An arginine on one helix of large ribosomal subunit protein bL12, from Xylella fastidiosa, lies within reach of both chains of the antibody Fv we start with. Every structure and outcome described here is computed, by predicting the complex and scoring its interface, and none is measured.

The target sequence: MSLTNEKIVEAIAEKSIMEVMELVKAIEDRFGVSAAAPVMVSGSAAAAAPVEEQTEFTVTLKEAGAKKVEVIKAVRAVTGLGLKEAKDLTEAGGILKEAVSKEEAEKIKKELEAAGATVEVK

The starting Fv: VH: EVQLVQSGAEVKKPGESLKISCKGSGYTSTGNFIGWVRQMPGKGLEWMGIINVNDSTIRYSPSFQGQVTISADKSITTAYLQWSSLKASDTAMYYCARVDDGGDKFYWGQGTLVTVSS VL: DIVMTQTPLSSPVTLGQPASISCRSSQSLGYSDIPAQLSWLQQRPGQPPRLLIYDASNRDSGVPDRFSGSGAGTDFTLKISRVEAEDVGVYYCMQNYQQPFTFGGGTKVEIK

Modelled complex:
Amino acid sequence: MSLTNEKIVEAIAEKSIMEVMELVKAIEDRFGVSAAAPVMVSGSAAAAAPVEEQTEFTVTLKEAGAKKVEVIKAVRAVTGLGLKEAKDLTEAGGILKEAVSKEEAEKIKKELEAAGATVEVK
Amino acid sequence: EVQLVQSGAEVKKPGESLKISCKGSGYTSTGNFIGWVRQMPGKGLEWMGIINVNDSTIRYSPSFQGQVTISADKSITTAYLQWSSLKASDTAMYYCARVDDGGDKFYWGQGTLVTVSS
Amino acid sequence: DIVMTQTPLSSPVTLGQPASISCRSSQSLGYSDIPAQLSWLQQRPGQPPRLLIYDASNRDSGVPDRFSGSGAGTDFTLKISRVEAEDVGVYYCMQNYQQPFTFGGGTKVEIK
């Protein structure tokens, strides 16, 4: 009876992060390969993590485009502004939302671009 | 049908704090806006302010700026209206209103009666 | 702030007869082909406000067709073609053109 992949996974799950790193090194040495590039960077994230990914984004209306009325409607949906405030923001451009997740920022961008606007997410 | 459920009636003394709530259902859009409206006994309706429940951005009516605190907890789709020190003149019915995604339709909660008296 | 002026303050009406309520805003509530940002609310005795009309003339779902809204610019009208007993209450116009949103003073409709 050879070891199944499931049993190997169970044994690895019982190990500390340091023990798993040592196991990875032993595997690399045995097979003459490197697991370094994308996987090892992830495996040592606690100690040598990449620069923190941005988690909060600002969505800015740059230009309304040709369908100004449709953009005004979309701006109202995102901001809760009255018609006048949304019209003024649409004409001048400016910040629609701050400190939102990437997923939320992209959703807002998609909605505004569907209305014909140019939107920046930073 | 949009449903808003407000917290129950309150009887308070001047100087006490109070936080009332408005819970909505189905906040899955990017525009979950709840407005607060005061109706003093025998009087009309007064806009107090609005909050986006998803990100807690707030706009107060100038008359209510600094008089109340509007807040939200998006994890339970709930908006709040809060006083740090109630006055007898705060006696009123308080409504929340959900603004639809288009920004042009307002759906109302059942109201919370707040009575402030010695 | 946009001032909303309602007339009359009280509208006693015989059952089955029409009622008409006027609302005037201190500035225009519309822009281009976007309808005027004017709602009509009904508040029956002891009840919360209920949306009747939005965007000046659109009935909300479930609102009887005896209610109609009209108007543009600064002058708006709510009509009830045949008043029923259940129509007793206070009617408010509301603008959502510019924050803070504001309401008319209300019109009490009652049966005489």

Numbering runs sequentially along each chain, without an antibody numbering scheme. Binder residues are marked heavy or light, and the rest belong to the target.

That arginine is R76, and at the start it hydrogen-bonds to light Q37 and the backbone of heavy G103. Just past it, heavy F33 lies against the target's V78, T79 and G80. A short loop then leads into another helix, where the backbone of L83 and K84 pairs with that of light Y97. Each step modifies the running best and is compared with it.

## Step 1: Light 37 and 99

Light Q37→K in CDR-L1 and light Q99→L in CDR-L3 together leave predicted affinity about the same. The lysine still touches L83, but replaces a hydrogen bond to R76 with a nearby like charge. The leucine keeps the backbone hydrogen bond to E85 and now rests against L81. A loss and a gain may be cancelling, and neither change is kept.

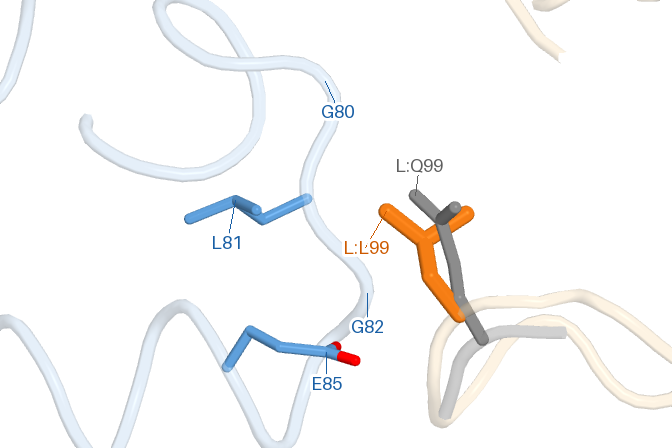
Light Q99→L, with the old side chain in gray, the new one in orange and target G80, L81, G82 and E85 in blue. Dashes in these pictures mark polar contacts in a single prediction; the text counts only contacts that most of the models share.

## Step 2: Heavy 33

Heavy F33→N, in CDR-H1, scores about level with the starting design and is not adopted. The ring covered V78, T79 and G80. Asparagine touches only G80 of these, but hydrogen-bonds to the backbone of A77, while heavy N52 finds the backbone of V78. Giving up packing for polar contacts looks like an even trade.

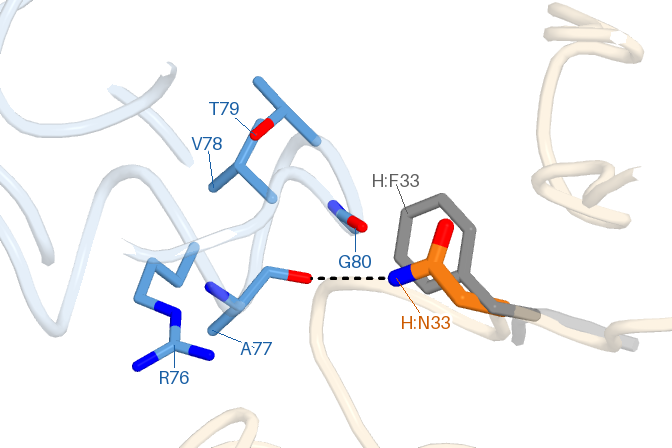
Heavy F33→N beside target R76, A77, V78, T79 and G80.

## Step 3: Light 34 and 37

With light I34→V and light Q37→S, both in CDR-L1, predicted affinity decreases. Serine preserves the glutamine's contacts with R76 and L83. Valine, a carbon smaller than isoleucine, holds L83 but loses V69 and I72, and light Y31 also slips off I72. Thinner hydrophobic cover is a plausible cause, though the two changes cannot be separated.

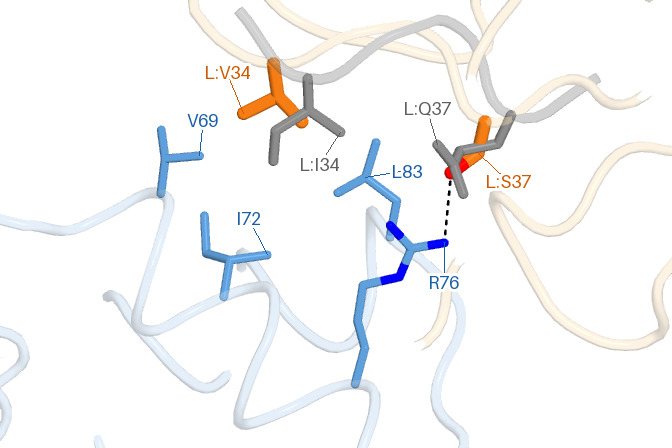
Light I34→V and light Q37→S with target V69, I72, R76 and L83.

## Step 4: Light 97 and 98

Light Y97→D and light Q98→K, in CDR-L3, are computed to be roughly neutral. Aspartate retains the backbone pairing with L83 and K84, and forms a salt bridge to K84 where tyrosine leaned against it. The new lysine lies along K84 as glutamine did. The pairing appears to tolerate quite different side chains, and the starting design stays.

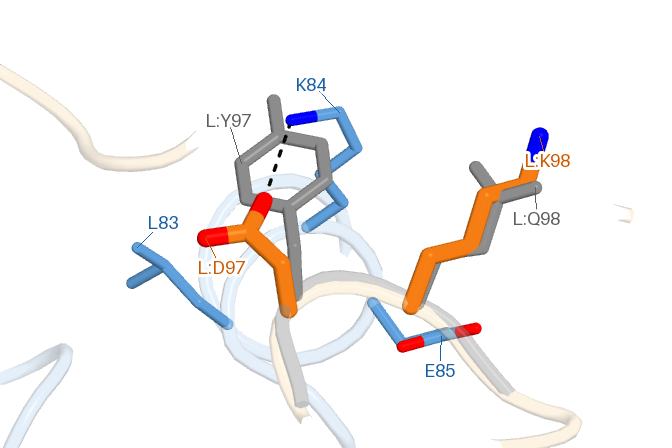
Light Y97→D and light Q98→K with target L83, K84 and E85.

## Step 5: Heavy 104 and light 34

Combining heavy D104→S in CDR-H3 with light I34→L makes little difference to predicted affinity, so neither is retained. Heavy 104 only grazes R76 in either form. The leucine stays on V69 and L83 and exchanges I72 for K73, apparently covering this surface about as well as isoleucine.

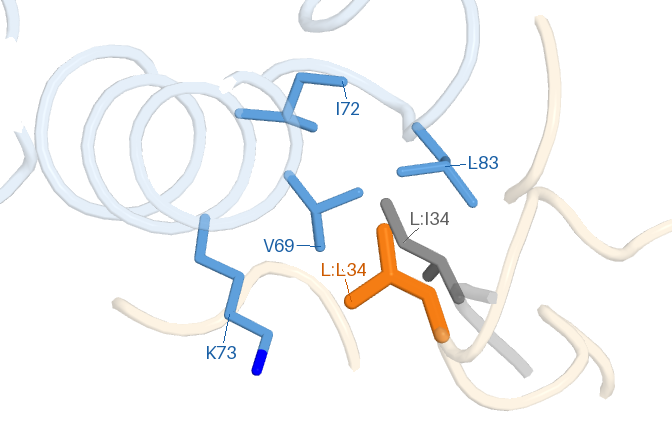
Light I34→L among target V69, I72, K73 and L83.

## Step 6: Heavy 33 and light 96

Heavy F33→N returns alongside light N96→D in CDR-L3, and predicted affinity increases. Both enter the running best.

Light N96 only skimmed the target. Aspartate forms a salt bridge with R76, and its backbone hydrogen-bonds to R76 and to the backbone of L83. Heavy N33 again trades the ring's packing for a bond to the A77 backbone. Since that change was neutral alone, the gain probably comes from giving the arginine a negative partner, or from the two changes cooperating.

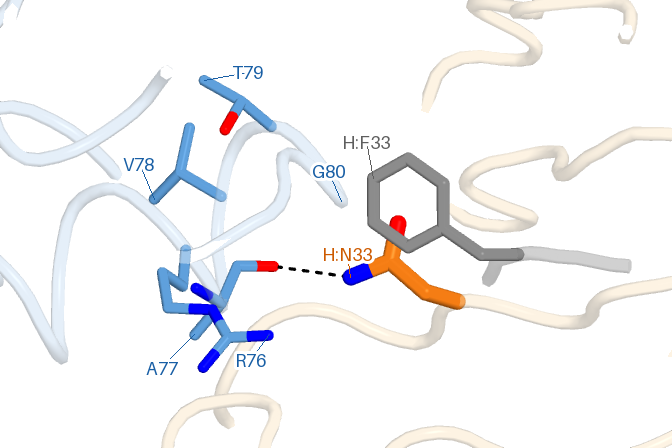
Heavy F33→N next to target R76, A77, V78, T79 and G80.

## Step 7: Light 31

Light Y31→Q, in CDR-L1, scores slightly below the running best. Tyrosine lies against K87, and glutamine keeps that contact while adding a hydrogen bond to it. The contacts do not explain the small drop, and tyrosine stays.

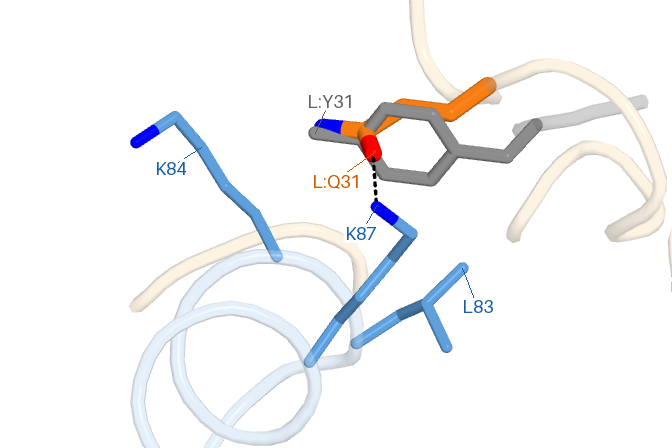
Light Y31→Q near target L83, K84 and K87.

## Step 8: Light 34 and 96

The pair light I34→L and light D96→E is computed to be unfavorable. Leucine adds V69 to the existing L83 contact. Glutamate keeps the backbone hydrogen bonds but loses the salt bridge to R76. The leucine was tolerated in step 5, so the likelier cause is the longer acid placing its charge poorly, although neither change is tested alone.

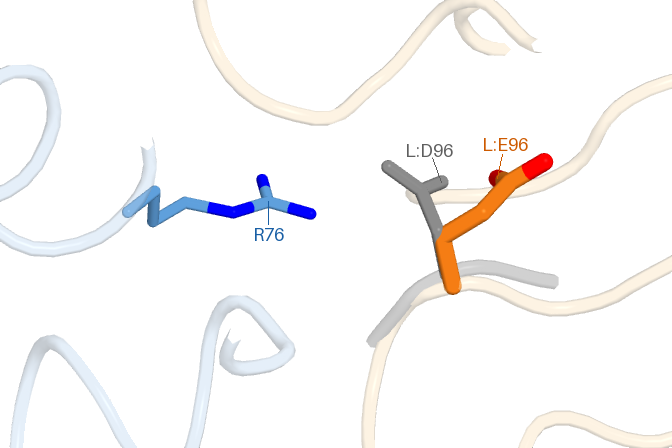
Light D96→E with target R76.

## Step 9: Heavy 55 and 57

Heavy D55→H and heavy T57→S, both in CDR-H2, score above the running best and are carried forward. Aspartate had a salt bridge to K97, but sat near the like charge of E104. Histidine gives up both and settles against V78, K97 and I108. Serine keeps threonine's hydrogen bond to K97 without its packing. Less repulsion and new hydrophobic contact could explain the gain, but the credit belongs to the pair.

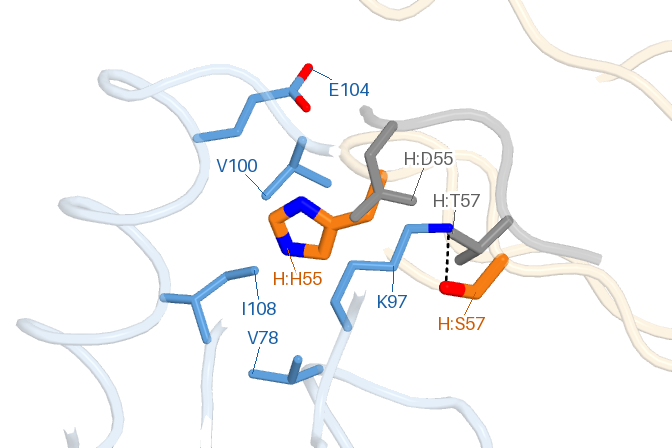
Heavy D55→H and heavy T57→S with target V78, K97, V100, E104 and I108.

## Step 10: Heavy 102 and light 29

Heavy G102→Q in CDR-H3, made with light L29→V in CDR-L1, decreases predicted affinity. Glutamine gains a hydrogen bond to K73, which glycine hardly reached, and valine loses leucine's faint contact with L83. These contacts offer little explanation. Either change might disturb the shape of its own loop.

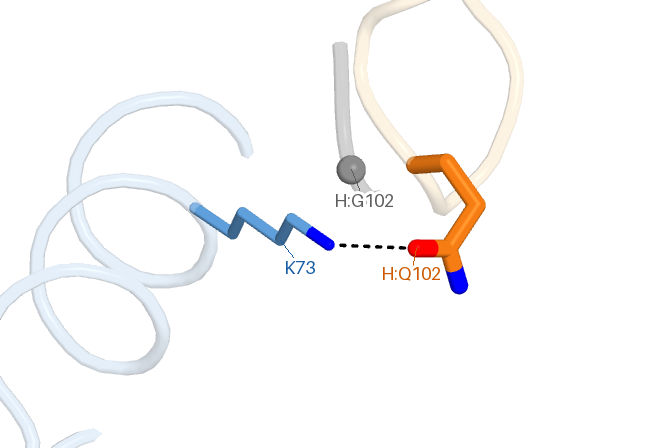
Heavy G102→Q with target K73.

## Step 11: Heavy 99

Heavy V99→R, at the base of CDR-H3, scores below the running best. Valine had no consistent contact with the target. Arginine hydrogen-bonds to the backbones of R76 and L81, but brings a positive charge close to R76, which loses its hydrogen bond to the light D96 backbone. Repulsion and crowding seem to outweigh the new bonds.

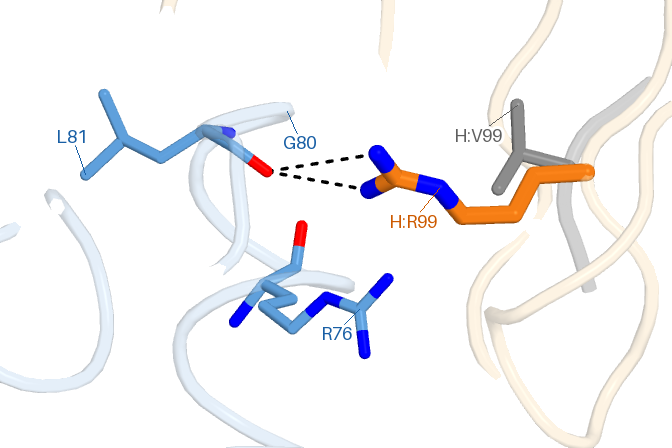
Heavy V99→R beside target R76, G80 and L81.

## Step 12: Light 99

Light Q99→L, this time alone, increases predicted affinity and joins the running best. Glutamine's hydrogen bond to the G80 backbone goes, the contacts with E85 remain, and leucine meets the target's L81. Bringing two hydrophobic side chains together probably supplies the gain. In step 1 the lysine near R76 may have masked it, though the surrounding design also differed.

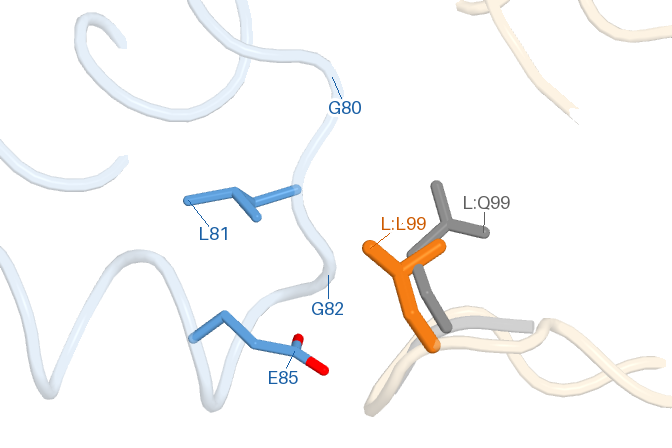
Light Q99→L with target G80, L81, G82 and E85.

## Step 13: Heavy 55 and light 99

With the reversions heavy H55→D and light L99→Q, predicted affinity decreases sharply. Aspartate leaves V78 and I108, regaining the K97 salt bridge and the closeness to E104. Glutamine abandons L81 for the G80 backbone. Elsewhere, light Y31 loses its hydrogen bonds to K68 and E91. Shedding hydrophobic contact on both chains may be the cause, but this step cannot apportion the loss.

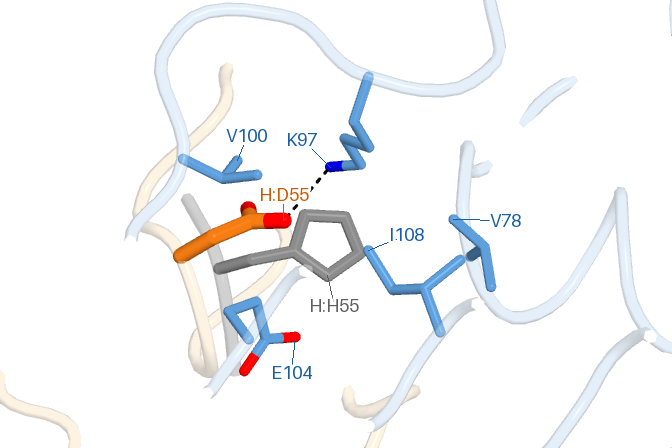
Heavy H55→D with target V78, K97, V100, E104 and I108.

## Step 14: Heavy 56

Heavy S56→D, in CDR-H2, scores about the same as the running best and is set aside. Serine only brushed K97. Aspartate hydrogen-bonds to it through the backbone, so the added charge seems to find little use.

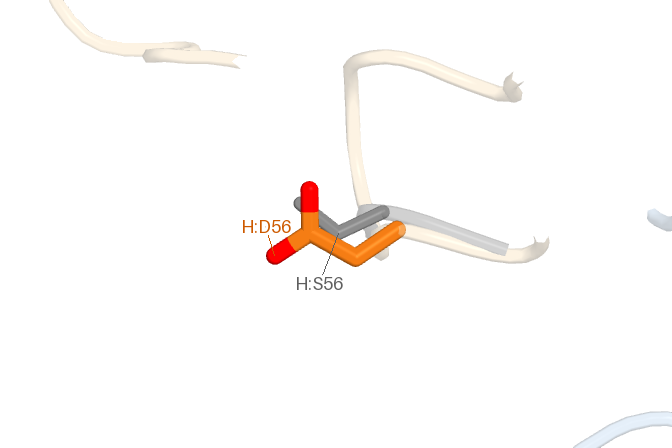
Heavy S56→D, with no target residue close enough to be drawn.

## Step 15: Heavy 55

On its own, heavy H55→D is computed to be about neutral, and histidine stays. Aspartate swaps V78 and I108 for contact with K97 and V100, including a salt bridge to K97, this time without approaching E104. The large drop in step 13 therefore points to light L99→Q or to the combination. Histidine alone may not explain step 9 either.

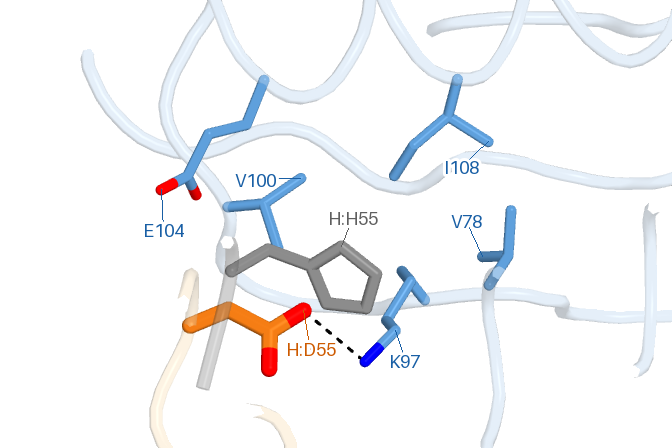
Heavy H55→D among target V78, K97, V100, E104 and I108.

## Step 16: Heavy 54

After heavy N54→S in CDR-H2, predicted affinity is essentially unchanged, and the running best stands. Both side chains make only glancing contact with E104, which suggests that this position lies at the edge of the interface.

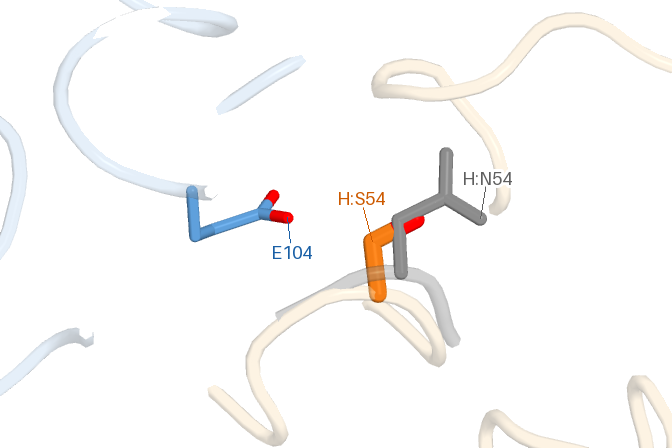
Heavy N54→S near target E104.

## Step 17: Heavy 30 and light 31

Heavy T30→K in CDR-H1 together with light Y31→A is computed to be unfavorable. Threonine scarcely reached E111, and lysine finds no lasting partner. Alanine gives up tyrosine's hydrogen bonds to K68 and E91 and its packing against K87. Losing the tyrosine looks like the greater cost, although the changes are not tested apart.

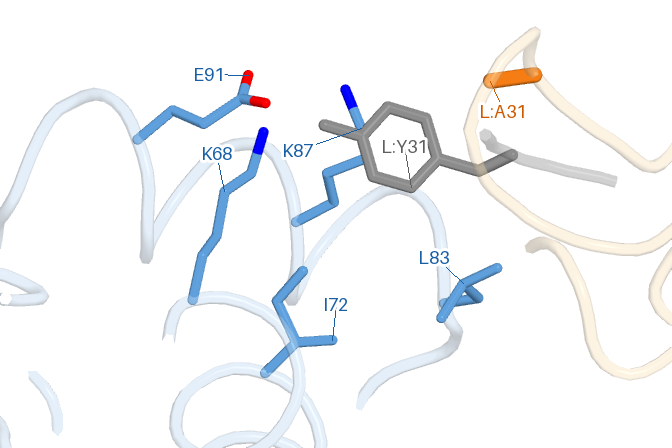
Light Y31→A with target K68, I72, L83, K87 and E91.

## What the target wants

The overall best is the design from step 12, which scores far above the start and has a confidently predicted interface. It carries heavy F33→N, heavy D55→H, heavy T57→S, light N96→D and light Q99→L.

Its sequence: VH: EVQLVQSGAEVKKPGESLKISCKGSGYTSTGNNIGWVRQMPGKGLEWMGIINVNHSSIRYSPSFQGQVTISADKSITTAYLQWSSLKASDTAMYYCARVDDGGDKFYWGQGTLVTVSS VL: DIVMTQTPLSSPVTLGQPASISCRSSQSLGYSDIPAQLSWLQQRPGQPPRLLIYDASNRDSGVPDRFSGSGAGTDFTLKISRVEAEDVGVYYCMQDYQLPFTFGGGTKVEIK

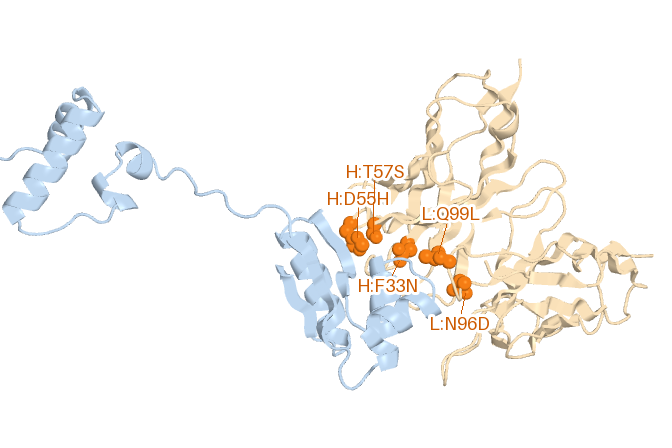
The whole final complex, with the target in pale blue, the binder in pale orange and side chains that differ from the start as orange spheres.

The predictions favor a binder organized around R76 and the loop that follows it. Light 96 is best as an aspartate that pairs with the arginine, supported by a neutral hydrogen-bonding residue at light 37. Light 99 favors leucine against L81. Between those CDR-L3 positions, light 97 pairs with L83 and K84 through its backbone and accepts either tyrosine or aspartate. In CDR-L1, the models favor keeping tyrosine at light 31 and a hydrophobic residue as large as isoleucine or leucine at light 34.

On the other side, heavy N33, heavy N52 and heavy R59 hydrogen-bond to the target backbone from A77 to T79, though phenylalanine at heavy 33 scores as well in the starting design. Heavy 55 can use histidine against V78 and I108, or aspartate against K97 if it stays clear of E104.

The predictions argue against placing positive charge beside R76, lengthening the acid at light 96 or trimming the side chains of CDR-L1, though much of that evidence comes from paired changes. An extra hydrogen bond is not enough by itself: the favored designs match the arginine's charge and keep L81 and L83 covered.